Target, ribosome-binding factor A from Caldicellulosiruptor bescii: MQFERSDRVSEEIKKELSDIIQHDLKDPRLCAELISIVKVNMSKDLRHAKVYVSIFDKDKEKVETTMKALENAKPYIRREISRRISLRFTPEITFELDDSIEYGARISQILNQLNIPKEDENIEESEGEEEN

Starting antibody Fv: VH: QVQLTESGPGLVAPSQSLSITCTVSGFSLTDHAVHWVRQPPGKGLEWLVVIYSFGKEEYNSALKSRLSISKDNSKSQVFLKMNSLQTDDTAMYYCARDIAMDYWGQGTTLTVSS VL: DIELTQSPATLSVTPGDSVSLSCRASQSVRNLLHWYQQKSHESPRLLIKYATELESGIPSRFSGSGSGTDFTLSINSVETEDFGMYFCQQGGGDSFTFGGGTKLEIK

Predicted starting complex, target first:
């Protein structure tokens, strides 16, 4: 299989960014319950990296705070990427929230509300004739 | 708009400790890194230390045992402490913003003299 | 620590000349090399970041090139306000070190 250099650099950036976020950025504002790098799209000239981030938390304010903390850490992140990966140029980095995981979870939640009664209480399977 | 201003004691005796403050405006210390850099009279620039927005600190290894950096985000202040001052610590002391130091203060002079 | 050697130490030119200032690192700093100007009695001013990126507000007669260990700042058609000191600075190692500087002076 043939890989472009931008694809290889994208995977290297994804690996290093995940490590930086997990081990280097000890910022309490990275407060969401789950943060992961979904993918990195490098431009073919290797000057721009678009980073798709999945942030899971019931509290939307924590999602926003986490995204801002990532954006504010860009200067450090750009330096660390340049130290860890052999690149001719330090890429510009753009973070974008990837809500595809949240969207899938929301679809599952909607399907559960339509197809599966509440599990907990027995009591409210109450008469089973109640419909939307 | 963006401004950094250093303040310090001006004159201190050898073997004493220094505390210098960098007061910033036009940006938040939770969003940007701040460096300390010094310049002895008639000489070049020497990097001392950085504190990142998220609190990580990196020190000039030759001076690390004598330096500490801290900040107060709510007061927009960064503090440099240096112990065991010697006459060759006489210099202009600057604070500067971010990794490529895009904004610099005007500097404050420290003279270490017996 | 990574040493940066700037050459020449002094460069005497006439306004209108084009010049190149050299910065050499003792080991690779990749593209983590920045250029500053310092005029007499002033704070340093960022010109070029990441070896080649012109800082906002800096005249286009300034340009940077190089990567790894050998870097160049070029000034196309020096103007009278360009005289002063020029420093390179690296962030590729465990510290941030400056070069010794190049003085650009009027001939």
């Amino acid at each position: 299989m043939q890989f472009e250099r931008s694809d290889r650099v994208s995977e290297e950036i994804k690996k290093e960014l995940s490590d930086i976020i997990q081990h280097d950025l000890k910022d309490p504002r990275l407060c969401a319950e789950l943060i992961s790098i979904v993918k990195v799209n490098m431009s073919k000239d290797l000057r721009h990296a678009k980073v798709y981030v999945s942030i899971f938390d019931k509290d939307k304010e924590k999602v926003e705070t986490t995204m801002k903390a990532l954006e504010n850490a860009k200067p450090y992140i750009r330096r660390e990427i340049s130290r860890r990966i052999s690149l001719r140029f330090t890429p510009e980095i753009t973070f974008e929230l990837d809500d595809s995981i949240e969207y899938g979870a929301r679809i599952s939640q909607i399907l559960n509300q339509l197809n599966i009664p509440k599990e907990d209480e027995n009591i409210e399977e109450s008469e089973g004739e109640e419909e939307n | 708009q963006v401004q950094l201003t250093e303040s310090g004691p001006g004159l201190v005796a050898p073997s004493q400790s220094l505390s210098i403050t960098c007061t910033v405006s036009g940006f938040s210390l939770t969003d940007h890194a701040v460096h300390w850099v010094r310049q002895p009279p008639g000489k070049g620039l020497e990097w001392l230390v950085v504190i990142y927005s998220f609190g990580k600190e990196e020190y000039n290894s030759a001076l690390k045992s004598r330096l500490s950096i801290s900040k107060d985000n709510s007061k927009s202040q960064v503090f440099l402490k240096m112990n065991s001052l010697q006459t060759d610590d006489t210099a202009m002391y600057y604070c500067a913003r971010d990794i490529a130091m895009d904004y610099w203060g005007q500097g404050t002079t420290l003279t270490v003299s017996s | 620590d990574i040493e940066l050697t700037q050459s020449p130490a002094t460069l005497s030119v006439t306004p209108g000349d084009s010049v190149s200032l050299s910065c050499r690192a003792s080991q690779s700093v990749r593209n983590l090399l920045h250029w500053y100007q310092q005029k007499s009695h002033e704070s340093p001013r960022l010109l070029i970041k990441y070896a080649t990126e012109l800082e906002s507000g800096i005249p286009s007669r300034f340009s940077g090139s190089g990567s790894g260990t050998d870097f160049t700042l070029s000034i196309n058609s020096v103007e009278t306000e360009d005289f002063g000191m020029y420093f390179c600075q690296q962030g590729g190692g465990d510290s941030f070190t400056f070069g010794g500087g190049t003085k650009l002076e009027i001939k």

The site centred on a helical stretch of the target bearing Pro75, Tyr76, Arg78, Arg79, Ser82 and Arg83. It extended into the following loop, Ile85 to Thr90, and a neighbouring segment, Asp24 to Arg29. Binder residues are marked VH or VL and numbered sequentially along each chain; unmarked residues belong to the target. All structures and binding effects described here were computed, and none was measured.

## Mutant 1: VH D98S

VH Asp98, in CDR-H3, made only marginal contact with Pro75. The D98S variant was judged likely to bind less avidly than the running best, then the starting design, and was not kept.

The mutant could not be placed on the target with confidence. So faint an original contact did not explain the result, although the aspartate may have helped to shape its own loop.

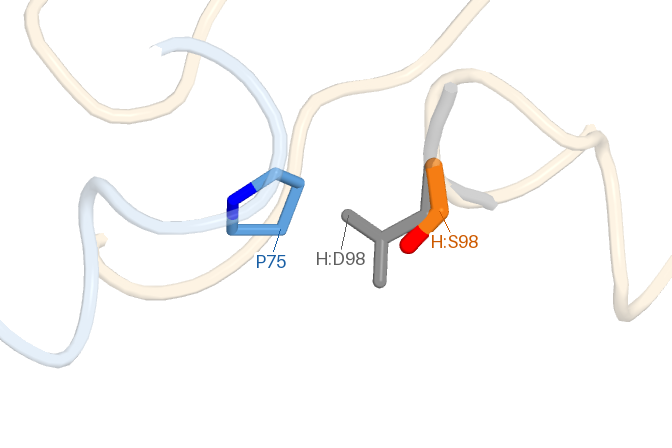
VH D98S near Pro75, superposed on the starting pose, with the old side chain in gray, the new one in orange and target residues in blue. The close-ups each come from a single predicted structure, whose polar contacts are dashed; the description keeps to bonds found in a majority of the models.

## Mutant 2: VL F96S

VL Phe96, in CDR-L3, lay against Arg79. Introduced into this binder, F96S was a predicted setback for binding and was discarded.

No reliable complex emerged. An aromatic ring offers arginine a broad surface to rest on, which the small, polar serine presumably could not replace.

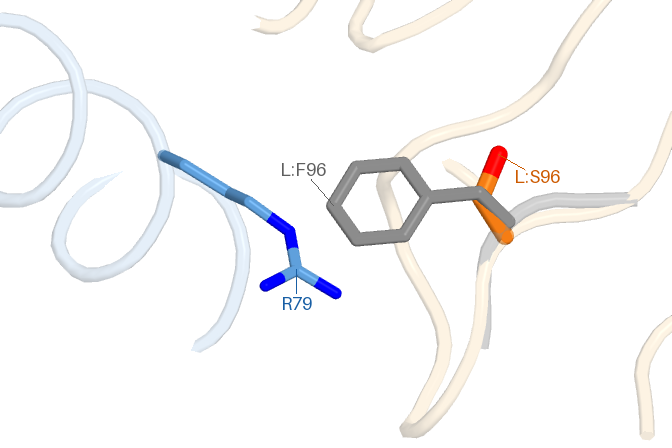
VL F96S beside Arg79, superposed on the starting pose.

## Mutant 3: VH Y52I and VL N31Y

VH Tyr52, in CDR-H2, packed against Tyr76 and hydrogen-bonded to Arg79. VL Asn31, in CDR-L1, touched Phe89 and Thr90 and hydrogen-bonded to the latter. With Y52I and N31Y together, computed affinity decreased relative to the running best, and neither change was retained.

The binding mode was uncertain. Isoleucine lacks the ring and hydroxyl of tyrosine, while a tyrosine at VL 31 might have crowded the target loop. This mutant could not separate the two effects.

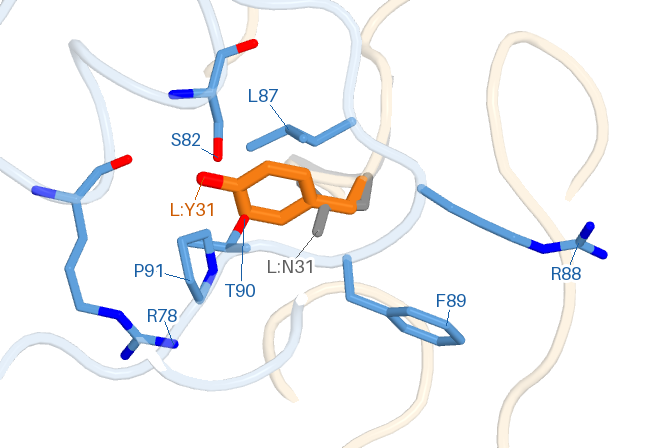
VL N31Y with Arg78, Ser82 and Leu87 to Pro91, superposed on the starting pose.

## Mutant 4: VH Y52R

Here VH Tyr52, the partner of Tyr76 and Arg79, was changed alone. The Y52R variant was expected to be less able to bind the target and was set aside.

Its contacts could not be assigned. The change probably gave up aromatic packing with Tyr76 while bringing a positive charge close to Arg79.

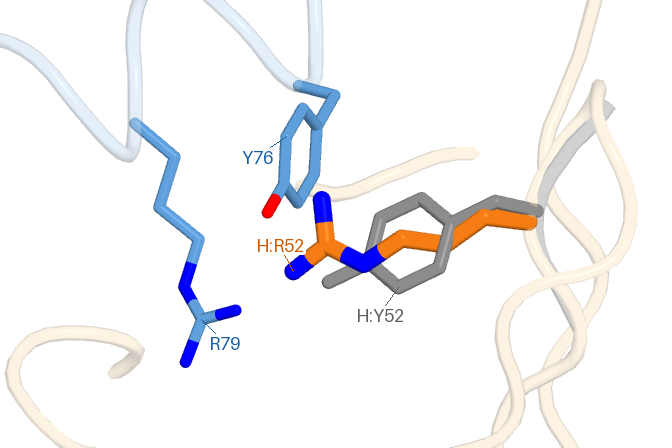
VH Y52R beside Tyr76 and Arg79, superposed on the starting pose.

## Mutant 5: VH E58D and VH I99R

VH Glu58, in CDR-H2, formed a salt bridge with Arg79, and VH Ile99, in CDR-H3, packed against Pro75 and Arg79. On this prediction, E58D with I99R would make binding weaker, so the pair was dropped.

No dependable pose was found. Aspartate keeps the charge of glutamate but has a shorter reach, and arginine at VH 99 would replace a nonpolar contact with a like charge beside Arg79. Either could have been responsible.

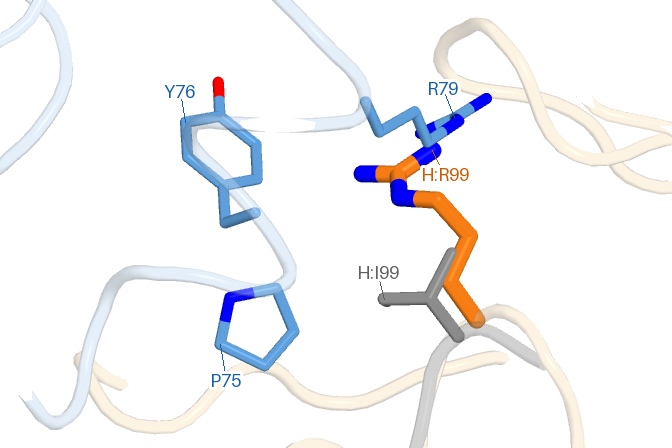
VH I99R with Pro75, Tyr76 and Arg79, superposed on the starting pose.

## Mutant 6: VH T30Y and VL F96W

VH Thr30, in CDR-H1, hydrogen-bonded through its backbone to Arg29, while VL Phe96 supported Arg79. The variant carrying T30Y and F96W was predicted to bind less avidly than the running best and was not pursued.

The model gave no trustworthy interface. A backbone bond need not depend on the side chain, and tryptophan remains aromatic, so added bulk at one or both positions was a plausible cause.

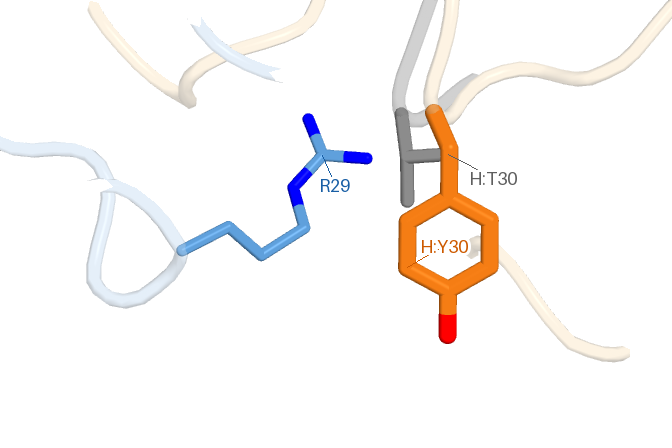
VH T30Y near Arg29.

## Mutant 7: VH E58D and VL F96M

VH Glu58 and VL Phe96 both engaged Arg79, by charge and by packing respectively. Introduced together, E58D and F96M set back predicted binding, and the starting design remained the running best.

This complex, too, was poorly defined. A shorter acid and a flexible, non-aromatic side chain may have loosened the hold on Arg79, but neither change was tested alone.

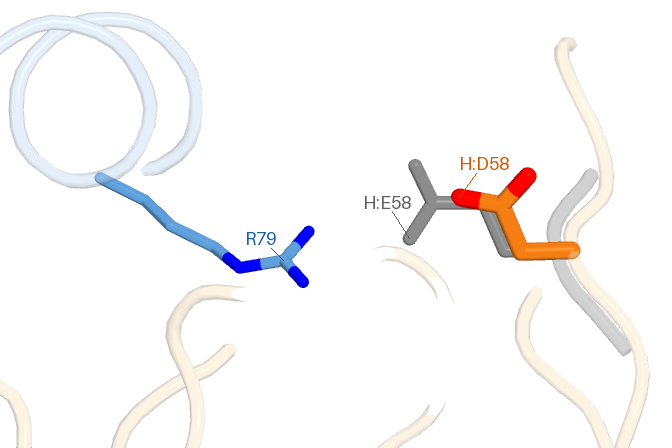
VH E58D beside Arg79, superposed on the starting pose.

## Mutant 8: VH S53Y and VH K56T

Within CDR-H2, VH Ser53 only grazed Asn72, and VH Lys56 rested against Tyr76. With S53Y and K56T on the binder, modelled affinity fell below that of the running best, and both were discarded.

No convincing placement was obtained. Threonine may have been too short to reach Tyr76, or tyrosine too large for the space near Asn72.

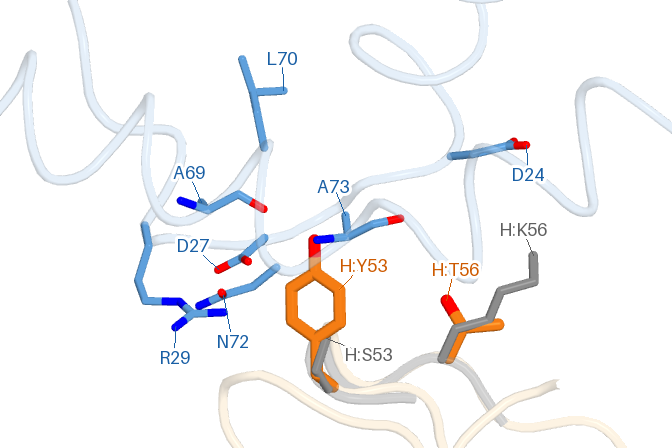
VH S53Y and VH K56T with Asp24, Asp27, Arg29, Asn72 and nearby residues, superposed on the starting pose.

## Mutant 9: VL R30N

VL Arg30, in CDR-L1, packed against Arg83 and Ser86 and hydrogen-bonded to Ser86 and the Ser82 backbone. The R30N variant was predicted to leave the binder better able to bind the target, and it became the running best.

VL Asn30 hydrogen-bonded to the backbone of Ser82 and Arg83. Elsewhere, VH Asp31 no longer packed against Asn72, nor VL Asn31 against Thr90, and VL Glu53 lost its salt bridge with Arg78. Removing a positive charge beside Arg83, while keeping a group able to bond to the main chain, apparently outweighed these losses.

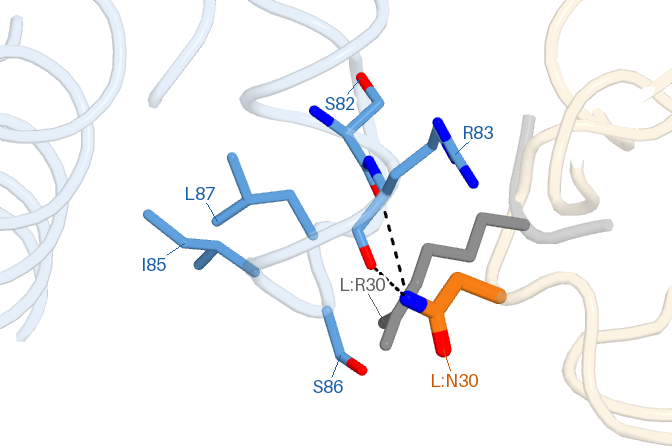
VL R30N with Ser82, Arg83 and Ile85 to Leu87.

## Mutant 10: VL L32D

In the running best, VL Leu32 of CDR-L1 packed against Ser82 and Arg83. On this prediction, L32D would make binding stronger, and it was carried forward alongside R30N.

VL Asp32 made only faint contact with Arg79 and Ser82, while VL Ser67 came to rest against Arg88. These contacts did not clearly account for the gain. A negative charge may simply have suited the arginine-rich surface better than leucine did.

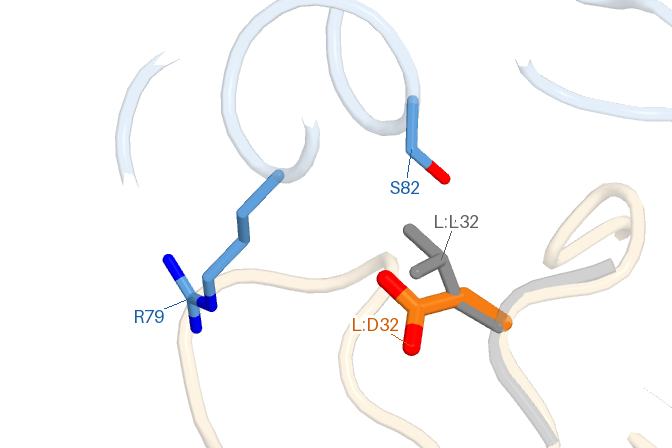
VL L32D near Arg79 and Ser82, with the earlier binder superposed on the new pose.

## Mutant 11: VL T52M

VL Thr52, in CDR-L2, lightly brushed Phe89. The T52M variant was expected to bind about as well as the running best and was not adopted.

VL Met52 brushed Arg47 instead. VL Asn30 lost its packing against Ser86, and the VL Gly93 backbone lost a hydrogen bond to Arg83. Position 52 seemed too peripheral for either side chain to contribute much.

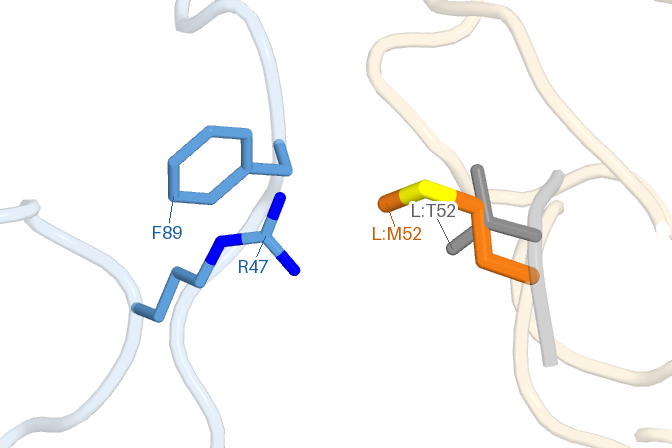
VL T52M near Arg47 and Phe89.

## Mutant 12: VL N30S

In the model of the running best, VL Asn30 now lay along the target loop. It packed against Ser86 and Leu87 and hydrogen-bonded to Thr90 and the backbone of Ile85 and Leu87. Introduced into this binder, N30S was a computed setback for binding, so asparagine was retained.

VL Ser30 bonded to the backbone of Leu87, Arg88 and Thr90 and to the Thr90 side chain, and VH Lys56 gained a salt bridge with Asp24. The packing at VL 30 and the bond to Ile85 were gone, however, suggesting that asparagine filled this space better than the smaller serine.

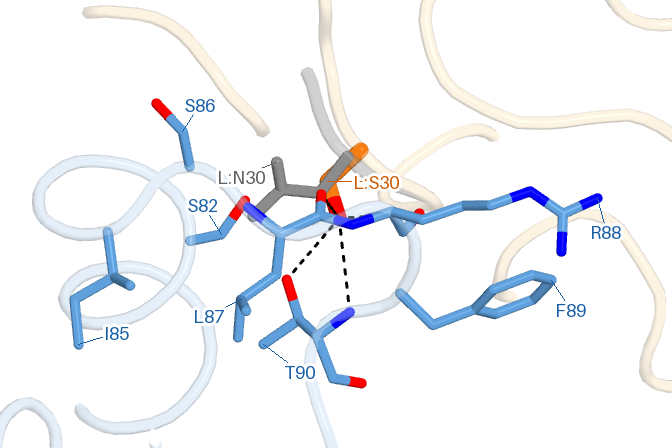
VL N30S with Ser82 and Ile85 to Thr90.

## Mutant 13: VL G91D and VL G92S

In CDR-L3, VL Gly91 hydrogen-bonded through its backbone to Arg79, and VL Gly92 scarcely reached Ser82 and Arg83. With G91D and G92S, predicted affinity increased relative to the running best, and both were kept.

VL Asp91 preserved the backbone bond to Arg79, and VL Ser92 bonded to both the backbone and the side chain of Ser82. VL Asp32 gained a salt bridge with Arg78 and a hydrogen bond to Ser82, and VH Tyr52 regained its bond to Arg79. VL Asn30 no longer packed against Ser86, and VL Gly93 lost its backbone bond to Arg83.

The new bonds, the added negative charge and a less flexible loop could all have helped, and neither change could be credited alone.

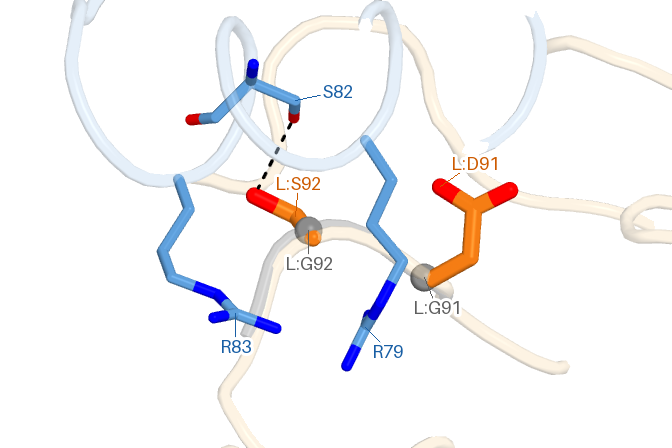
VL G91D and VL G92S with Arg79, Ser82 and Arg83.

## Mutant 14: VL N30R and VL D32F

VL Asn30 packed against Leu87 and bonded to Thr90 and the backbone of Ile85 and Leu87. VL Asp32 paired with Arg78 and hydrogen-bonded to Ser82 and Thr90. Together, N30R and D32F were predicted to leave the binder far less able to bind the target, and they were rejected.

The mutant had no well-defined pose. It restored a positive charge and exchanged an acid for a bulky nonpolar ring, probably disrupting the polar network of CDR-L1. The share of each change was unknown.

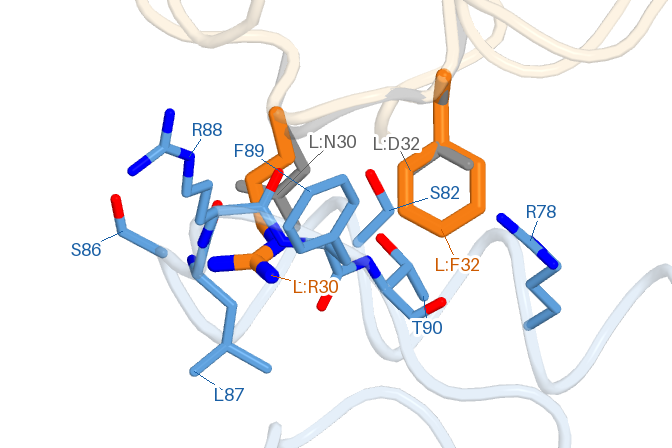
VL N30R and VL D32F with Arg78, Ser82 and Ser86 to Thr90, superposed on the pose of the running best.

## Mutant 15: VH Y52I

VH Tyr52 packed against Tyr76 and hydrogen-bonded to Arg79, as it had at the start. On this prediction, Y52I alone would make binding much weaker, and the running best stood.

No secure binding mode was obtained. Since arginine had also fared worse here, the position appeared to need the tyrosine ring, its hydroxyl or both.

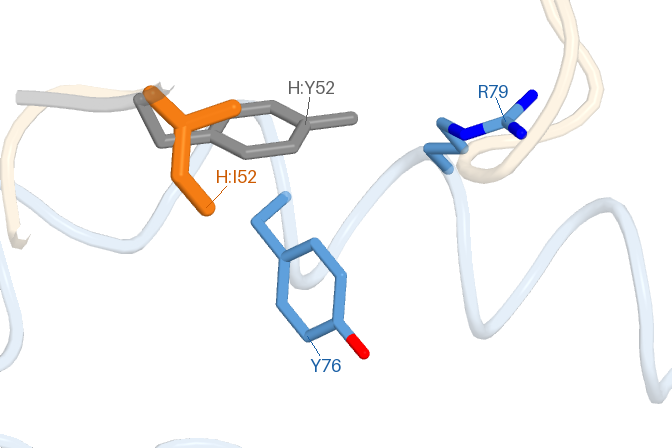
VH Y52I beside Tyr76 and Arg79, superposed on the pose of the running best.

## Final design and target preferences

The best design was mutant 13, which carried VL R30N, L32D, G91D and G92S with an unchanged VH. It was predicted to bind far better than the starting design, and its interface was modelled with confidence.

Final sequence: VH: QVQLTESGPGLVAPSQSLSITCTVSGFSLTDHAVHWVRQPPGKGLEWLVVIYSFGKEEYNSALKSRLSISKDNSKSQVFLKMNSLQTDDTAMYYCARDIAMDYWGQGTTLTVSS VL: DIELTQSPATLSVTPGDSVSLSCRASQSVNNDLHWYQQKSHESPRLLIKYATELESGIPSRFSGSGSGTDFTLSINSVETEDFGMYFCQQDSGDSFTFGGGTKLEIK

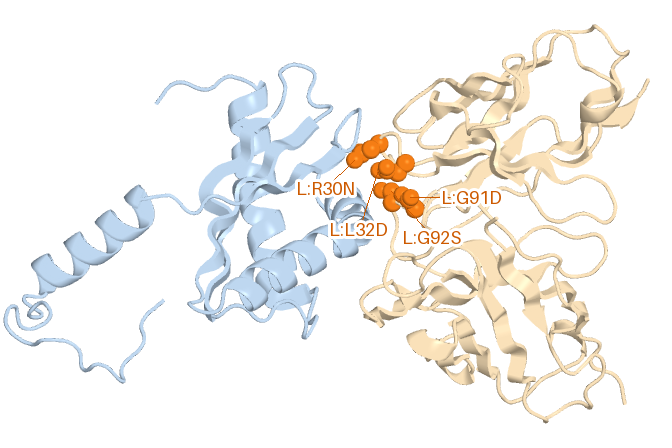
The final complex, with the target in pale blue, the binder in pale orange and the side chains that differ from the start as orange spheres.

The predictions favored a binder organized around Arg79. This residue was held by a tyrosine at VH 52, a phenylalanine at VL 96, the CDR-L3 backbone and a glutamate at VH 58, which also reached Arg83. Beside it, VH Tyr52, Phe54 and Lys56 packed against Tyr76, and VH Ile99 covered Pro75. VH Asp98 was worth keeping despite its marginal contact.

On the light-chain side, the models favored acids and compact polar groups. Aspartates at VL 32 and VL 94 met Arg78 and Arg83, and asparagines at VL 30 and VL 31 bonded to the backbone of the Ile85 to Thr90 loop. Aspartate at VL 91 was favored as a pair with serine at VL 92, which bonded to Ser82.

The predictions argued against placing arginine next to the target's own arginines, stripping aromatic rings from around Arg79, and shrinking VL Asn30 to serine. Bulky replacements in CDR-L1 also fared poorly, although they were tested only alongside other changes.